The starting design was a nanobody modelled against the flagellar biosynthesis protein FlgN from Clostridiaceae, with its CDR2 resting on a helical face and its CDR3 reaching from the helices to an adjoining loop.

FlgN sequence used: MLLELKHIMEEEYTVLKKLLEALREQNRYLVRREAFNLDKIVKILEERSKNVALLEMKRRKLTKNRPMREIIEEAKDDNLKKIYEDIVEVLQKMQFQKDTNEALIKHGMIFTHQMLRALNPNVEAKTYNSIGRSR

Starting nanobody, numbered sequentially like the target: QLQLVESGGGLVQAGGSMRLSCAASGSISGYVMGWHRQAPGKQRELVAAIGRSPFIYDDSVKGRFTISRDNTKNTVYLQMNSLKVEDTAVYYCARFSLYDPDGDYWGQGTQVTVSS

Modelled complex:
Amino acid sequence: MLLELKHIMEEEYTVLKKLLEALREQNRYLVRREAFNLDKIVKILEERSKNVALLEMKRRKLTKNRPMREIIEEAKDDNLKKIYEDIVEVLQKMQFQKDTNEALIKHGMIFTHQMLRALNPNVEAKTYNSIGRSR
Amino acid sequence: QLQLVESGGGLVQAGGSMRLSCAASGSISGYVMGWHRQAPGKQRELVAAIGRSPFIYDDSVKGRFTISRDNTKNTVYLQMNSLKVEDTAVYYCARFSLYDPDGDYWGQGTQVTVSS
């Protein structure tokens, strides 16, 4: 269990860093009003978010949904504790970046997509109102 | 405090179909939602999970069950086809926290009984 848990968490950390990178790219496209790149980055965000969720469910199944702090305390393994702390740090950075991007979306990008659709009705934007949410 | 309420369970013959619903008292937009089940004497197990689209099904239900959501109604669904006796369980809806399970919300469960 412990070795497999570390592998899942290391994989998750790697994908979380890639998701954070994509959120930072999304921020750049929002600031620069790069409408076509916004459509592309939404698909990347969706794919990486799905990969994170898959690893989350795999971890939860392996640990039988036990709190991670209990598992880390019982294992007394410095490497596991380090991986956990790294994941928590990346999640905090991601939440901040996601909130920043959502504020920018609320203020700006719906009009741009509507204008592009009016000028070229054969181009479909797949972005709705916010990243990572169903509509 | 978010509340999740499952409905649609009951008795069904093997080979039949059933649709479960999970109504949330608040917004589920942006959250991963899931269905779990717990058979008598067994541990609760993940059946299916959905983000923006479905992304996991347990191997035992793949091709037979479909998870879906309607965020405007704050509702998650589980369509169950080709039901088997081994699908008999209490089915629970969940809204998953970002990482640690301590922040998850769970419904009270709905019984599904599949007779041969």

The binder's Phe55 and Ile56 covered FlgN's Leu54 and Met57, and its Tyr99 lay among FlgN's Tyr84, Ile87 and Leu91. Binder Asp102 and Asp104 formed salt bridges with target Arg69 and Arg60, respectively. All structures and outcomes described here were computed, not measured.

Trial 1 combined Gly30Asn, Ser97Asp, Asp102Arg and Asp104Ser, and the variant was predicted to perform far worse than its parent, the best design so far. No reliable pose emerged. Charge was a plausible cause, since the mutations removed the acidic partners of FlgN's Arg60 and Arg69 and offered the latter another arginine.

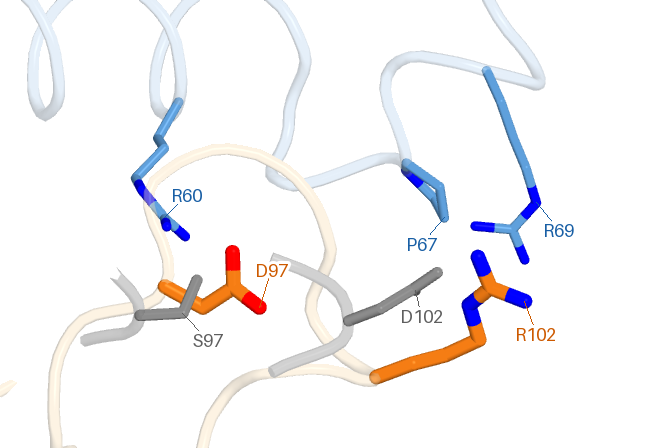
Asp102Arg and Ser97Asp are overlaid on the parent's pose near target Arg60, Pro67 and Arg69, with old side chains gray, new ones orange and target residues blue. In every panel, a dashed line is a polar contact in that particular model; a bond that most other predictions lack is treated as absent in the text.

In trial 2, Phe55Trp with Asp102Glu was modelled to bind far worse than the parent. Phe55 had lain against FlgN's Lys50, Ala53, Leu54 and Met57. A larger ring may not have fitted there, but the variant could not be placed with confidence, leaving the cause open.

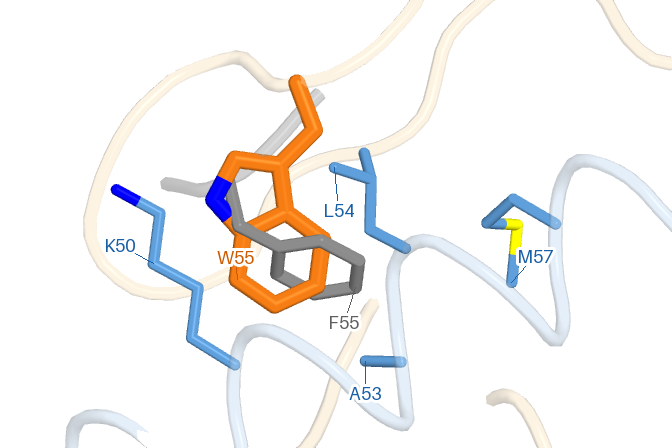
Phe55Trp is shown with target Lys50, Ala53, Leu54 and Met57.

Incorporating Phe55Leu, Tyr99Val and Pro101Tyr in trial 3 was expected to reduce affinity. The pose was again uncertain. The mutations shrank well-packed aromatic side chains and replaced a proline that had nestled against FlgN's Arg60, Asn65 and Arg66, any of which could have mattered.

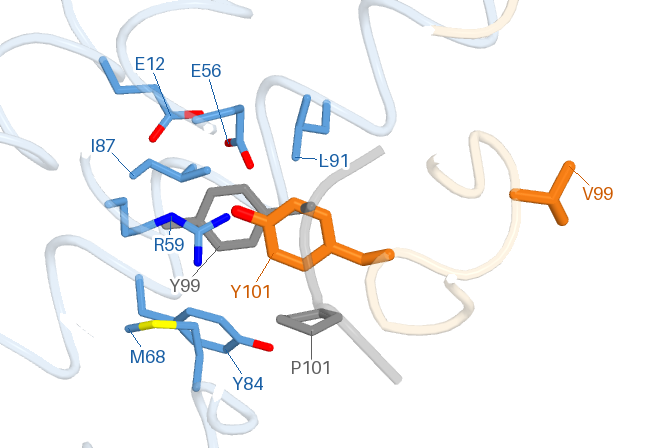
Pro101Tyr and Tyr99Val are overlaid on the parent's pose near target Arg59, Met68, Tyr84 and Leu91.

Trial 4 paired Phe55Gln with Asp102Gln, and predicted performance fell far below the parent's. No dependable pose was found, but glutamine would presumably have supplied neither the ring's hydrophobic surface nor the charge that paired with FlgN's Arg69.

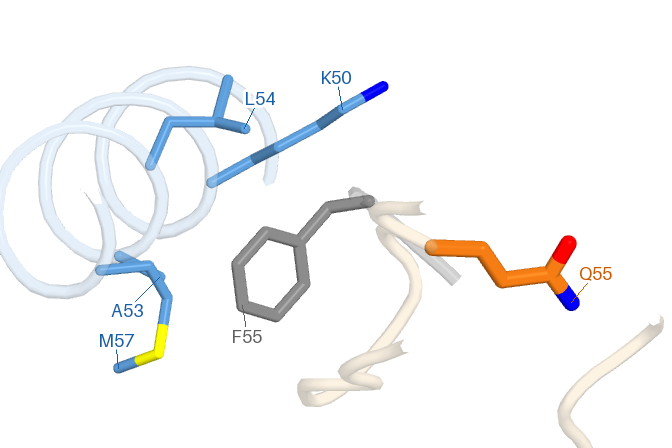
Phe55Gln is overlaid on the parent's pose near target Lys50, Ala53, Leu54 and Met57.

In trial 5, Val32Ile with Pro54Val gave far better modelled binding, and the variant became the parent. Val32 had only grazed FlgN's Ala53, whereas the longer isoleucine packed against both Ala53 and Glu56. Val54 reached target Lys50 and Leu54, where proline had made no lasting contact. The pose shifted, costing binder Phe55 much of its packing but bringing binder Leu98 onto target Val52 and Glu56. Broader packing along the helix probably explained the gain.

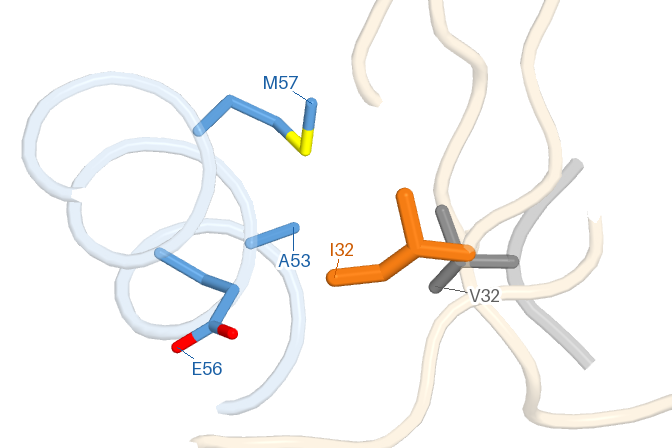
Val32Ile is shown with target Ala53, Glu56 and Met57.

Adding Gly30Asn and Gly51Phe in trial 6 raised predicted affinity, and both were carried forward. Binder position 30 made no stable contact before or after, but Phe51 laid a ring across FlgN's Ser49, Lys50 and Ala53, which glycine had not engaged. Binder Ser53 also gained a hydrogen bond to target Lys50, and binder Asp59 a salt bridge to target Lys61, although some packing nearby was lost. The ring seemed the likelier contributor, but it was not tested alone.

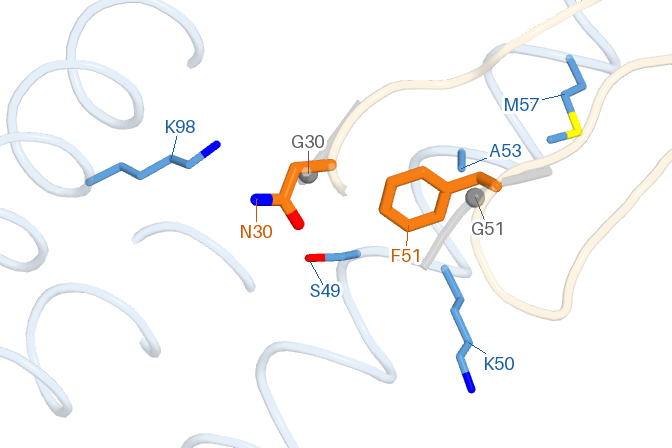
Gly51Phe and Gly30Asn are shown with target Ser49, Lys50, Ala53 and Lys98.

The Ser97Val and Asp100Asn variant of trial 7 was predicted to perform on par with the parent, which was retained. Binder position 97 hydrogen-bonded to FlgN's Arg60 through the backbone, an interaction that valine preserved. Position 100 only brushed that arginine in either form.

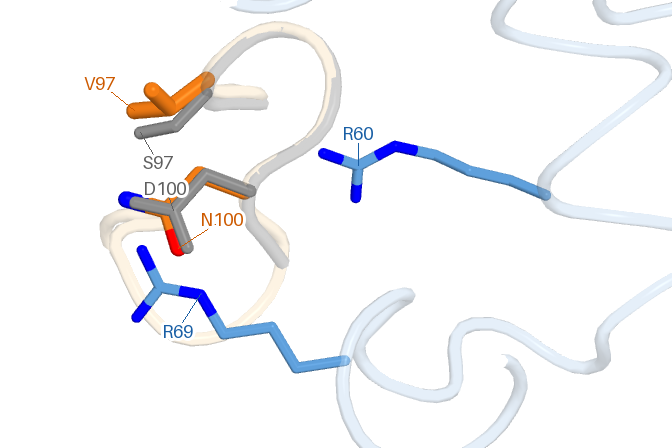
Ser97Val and Asp100Asn are shown with target Arg60 and Arg69.

In trial 8, Phe96Tyr, Ser97Gly and Leu98Tyr together were modelled to bind worse than the parent. Tyr96 stayed against FlgN's Arg60, while the backbone hydrogen bond to that arginine passed from binder position 97 to 98. Tyr98 lost leucine's contact with target Leu91. A flexible glycine beside a bulkier ring may have unsettled CDR3.

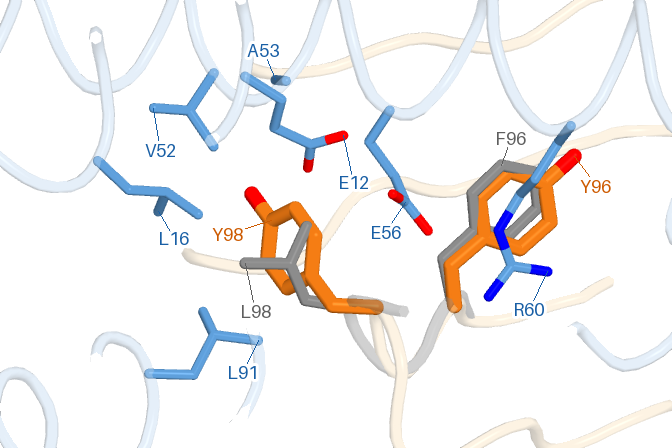
Leu98Tyr and Phe96Tyr are shown with target Val52, Glu56, Arg60 and Leu91.

Introducing Ala49Gly and Phe51His in trial 9 sharply reduced computed affinity. Glycine lacked the methyl group that had met FlgN's Met57. The smaller, more polar histidine kept target Ala53 but let go of Ser49 and Lys50. Both mutations thinned CDR2's packing, which likely accounted for the drop.

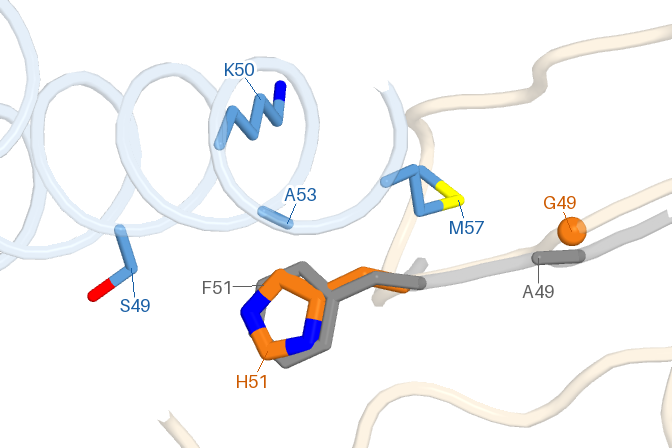
Phe51His and Ala49Gly are shown with target Ser49, Lys50, Ala53 and Met57.

Trial 10 tested Ile50Tyr with Phe96Arg, a variant predicted to perform far worse than the parent. Tyr50 lost isoleucine's faint contact with FlgN's Met57. Arg96 gained a hydrogen bond to target Asn65 but put a positive charge beside target Arg60, where a neutral ring had been. Repulsion may have contributed, and the pose shifted, loosening CDR2's hold on target Lys50.

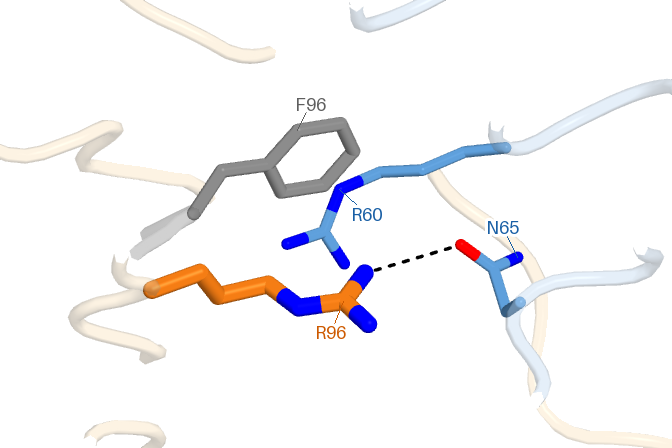
Phe96Arg is shown with target Arg60 and Asn65.

In trial 11, Phe51Asp with Tyr99Phe was computed to bind worse than the parent. Like histidine, Asp51 retained only FlgN's Ala53 among the ring's contacts, again suggesting that this patch suited a large nonpolar group. Phe99 preserved tyrosine's packing but, lacking the hydroxyl, lost a hydrogen bond to target Glu12. The effects could not be separated.

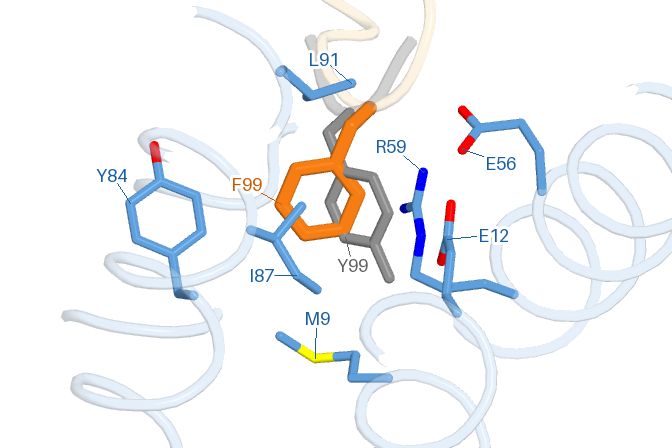
Tyr99Phe is shown with target Met9, Glu12, Tyr84, Ile87 and Leu91.

Incorporating Ile56Phe, Ser97Val, Tyr99Leu and Asp102Glu in trial 12 boosted predicted affinity, giving a new parent. Leu99 gave up tyrosine's reach to FlgN's Met9, Glu12 and Met68, but kept Tyr84, Ile87 and Leu91 and added Val88, a hydrophobic cluster suited to an aliphatic side chain. Phe56 held target Met57 and Lys61 while losing Lys58. Val97 kept the backbone bond to target Arg60, and Glu102 the salt bridge to target Arg69. No single mutation could be credited.

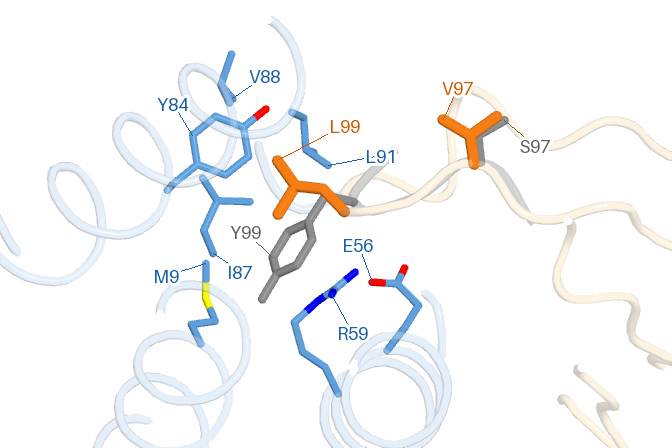
Tyr99Leu and Ser97Val are shown with target Tyr84, Ile87, Val88 and Leu91.

The Leu99Tyr and Asp104Ser variant of trial 13 was expected to perform far worse than the parent. Tyrosine recovered its earlier packing, while Ser104 replaced the salt bridge to FlgN's Arg60 with a hydrogen bond, and binder Pro101 came away from target Arg60 and Asn65. Because earlier parents had accommodated Tyr99, the lost charge was the stronger suspect, though both mutations may have contributed.

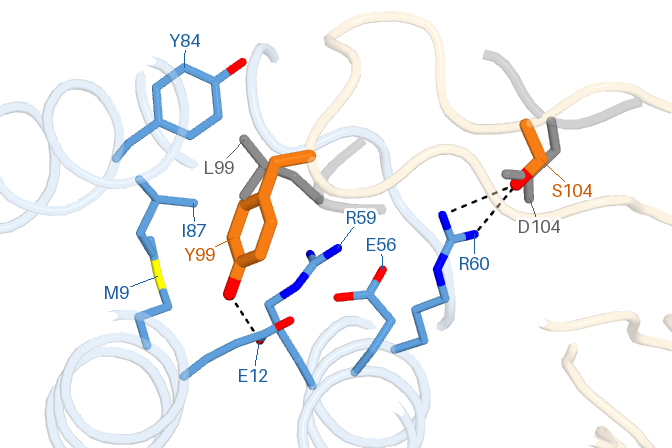
Leu99Tyr and Asp104Ser are shown with target Glu12, Arg59, Arg60 and Tyr84.

In trial 14, Phe55Thr with Asp100Asn was modelled to bind about as well as the parent, which stayed in place. Phe55 by then only skimmed FlgN's Met57, so threonine's lack of contact probably cost little. Asn100 exchanged aspartate's glancing contacts for a hydrogen bond to target Tyr84, with no evident net benefit for the pair.

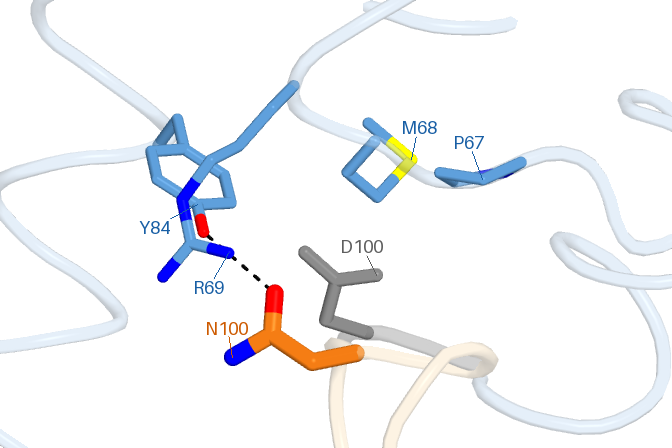
Asp100Asn is shown with target Pro67, Met68, Arg69 and Tyr84.

Adding Phe96Lys and Glu102Trp in trial 15 lowered predicted affinity. As arginine had, Lys96 hydrogen-bonded to FlgN's Asn65 while bringing a like charge close to Arg60. Trp102 leaned on target Arg69 but lost the salt bridge and the contact with target Pro67. Both mutations appeared to worsen the charge match with this basic surface.

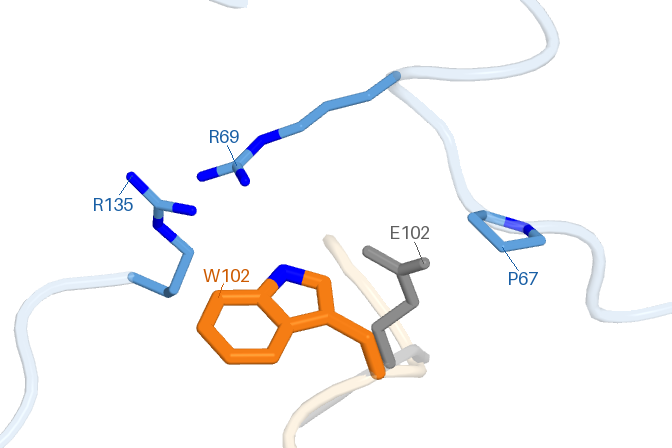
Glu102Trp is shown with target Pro67, Arg69 and Arg135.

Trial 16 combined Val54Asp with Pro101Gly, and computed performance was far below the parent's. Asp54 formed a salt bridge with FlgN's Lys50 but lost target Met57, and binder Ser53 no longer bonded to that lysine. Gly101 surrendered proline's packing on target Arg60 and Asn65 and probably made the loop more flexible. The new salt bridge apparently could not repay these losses.

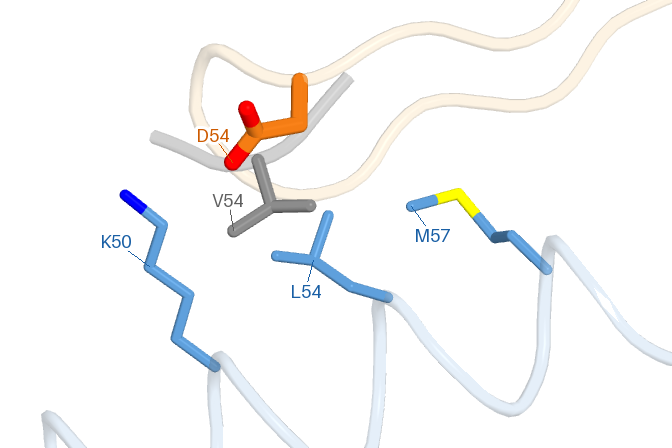
Val54Asp is shown with target Lys50, Leu54 and Met57.

In trial 17, Arg52Gly, Phe96Tyr and Asp100Asn together were predicted to bind better than the parent, and all were kept. Tyr96 maintained the ring against FlgN's Arg60, and Asn100 again bonded to target Tyr84. Gly52 gave up a salt bridge with target Glu46 and packing on target Lys50. The contacts did not readily explain the gain, especially as Asp100Asn had previously appeared in neutral variants.

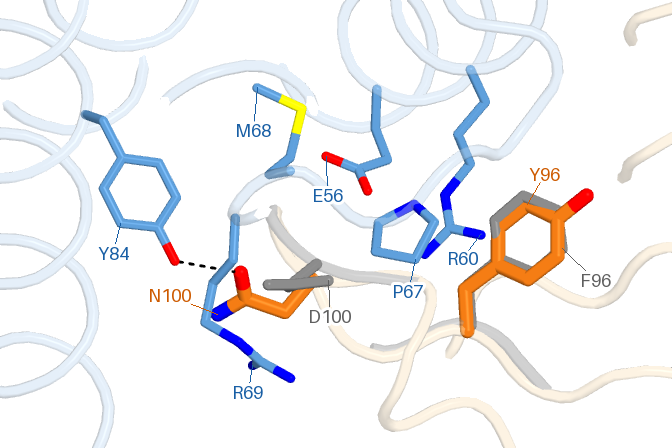
Asp100Asn and Phe96Tyr are shown with target Arg60, Met68, Arg69 and Tyr84.

Introducing Ala49Leu, Phe56Ser, Leu98Arg and Pro101Asp in trial 18 greatly reduced expected affinity. Leu49 still met FlgN's Met57, but Ser56 scarcely reached target Met57 or Lys61. Arg98 lost target Val52 and Glu56, and Asp101 left target Arg60 and Asn65. The pose shifted, plausibly because polar groups had replaced nonpolar packing in both CDR2 and CDR3.

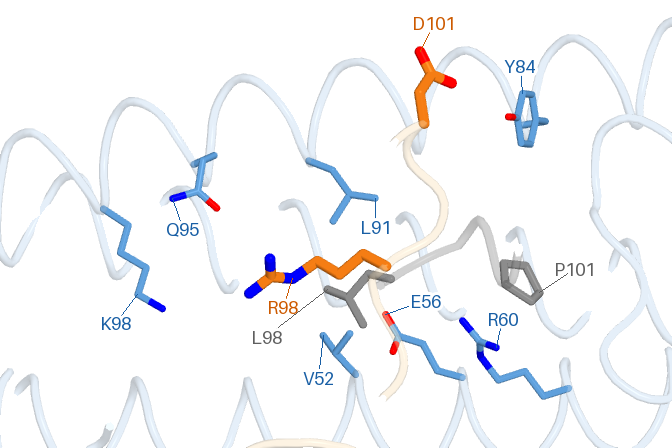
Leu98Arg and Pro101Asp are shown with target Val52, Glu56, Arg60, Tyr84 and Leu91.

The best design overall came from trial 17. It had a confidently modelled interface and was predicted to bind far better than the start, carrying Gly30Asn, Val32Ile, Gly51Phe, Arg52Gly, Pro54Val, Ile56Phe, Phe96Tyr, Ser97Val, Tyr99Leu, Asp100Asn and Asp102Glu.

Final nanobody: QLQLVESGGGLVQAGGSMRLSCAASGSISNYIMGWHRQAPGKQRELVAAIFGSVFFYDDSVKGRFTISRDNTKNTVYLQMNSLKVEDTAVYYCARYVLLNPEGDYWGQGTQVTVSS

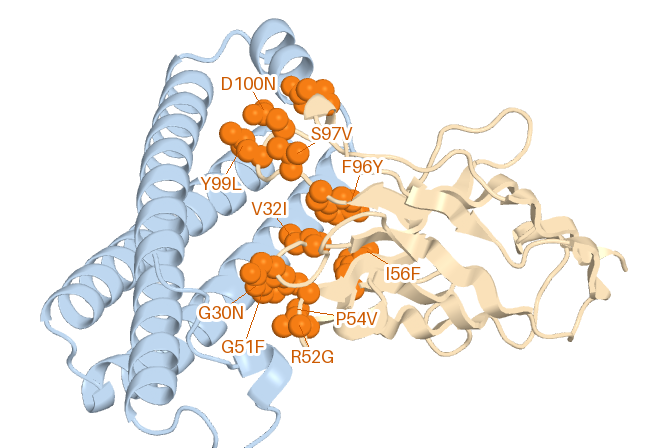
The final complex is shown with FlgN pale blue, the nanobody pale orange and side chains that differ from the start as orange spheres.

The predictions favored broad nonpolar coverage of FlgN's helix from Ser49 to Lys61, supplied by the binder's Ile32, Ala49, Phe51, Val54 and Phe56. In CDR3, they favored leucines at 98 and 99 against the target surface formed by Val52, Tyr84, Ile87 and Leu91. Around FlgN's Arg60 and Arg69, the preferred binder had a neutral aromatic ring at 96, a backbone hydrogen bond from 97, proline at 101 and acidic side chains at 102 and 104.

Variants fared worse in the predictions when they placed a positive charge at binder position 96, removed those acids, replaced Pro101, or put smaller or more polar groups at the packing positions 51, 54 and 56. Since mutations always came in groups, each preference remained an inference, but a new hydrogen bond or salt bridge was no assurance of improvement when packing or charge matching was lost alongside it.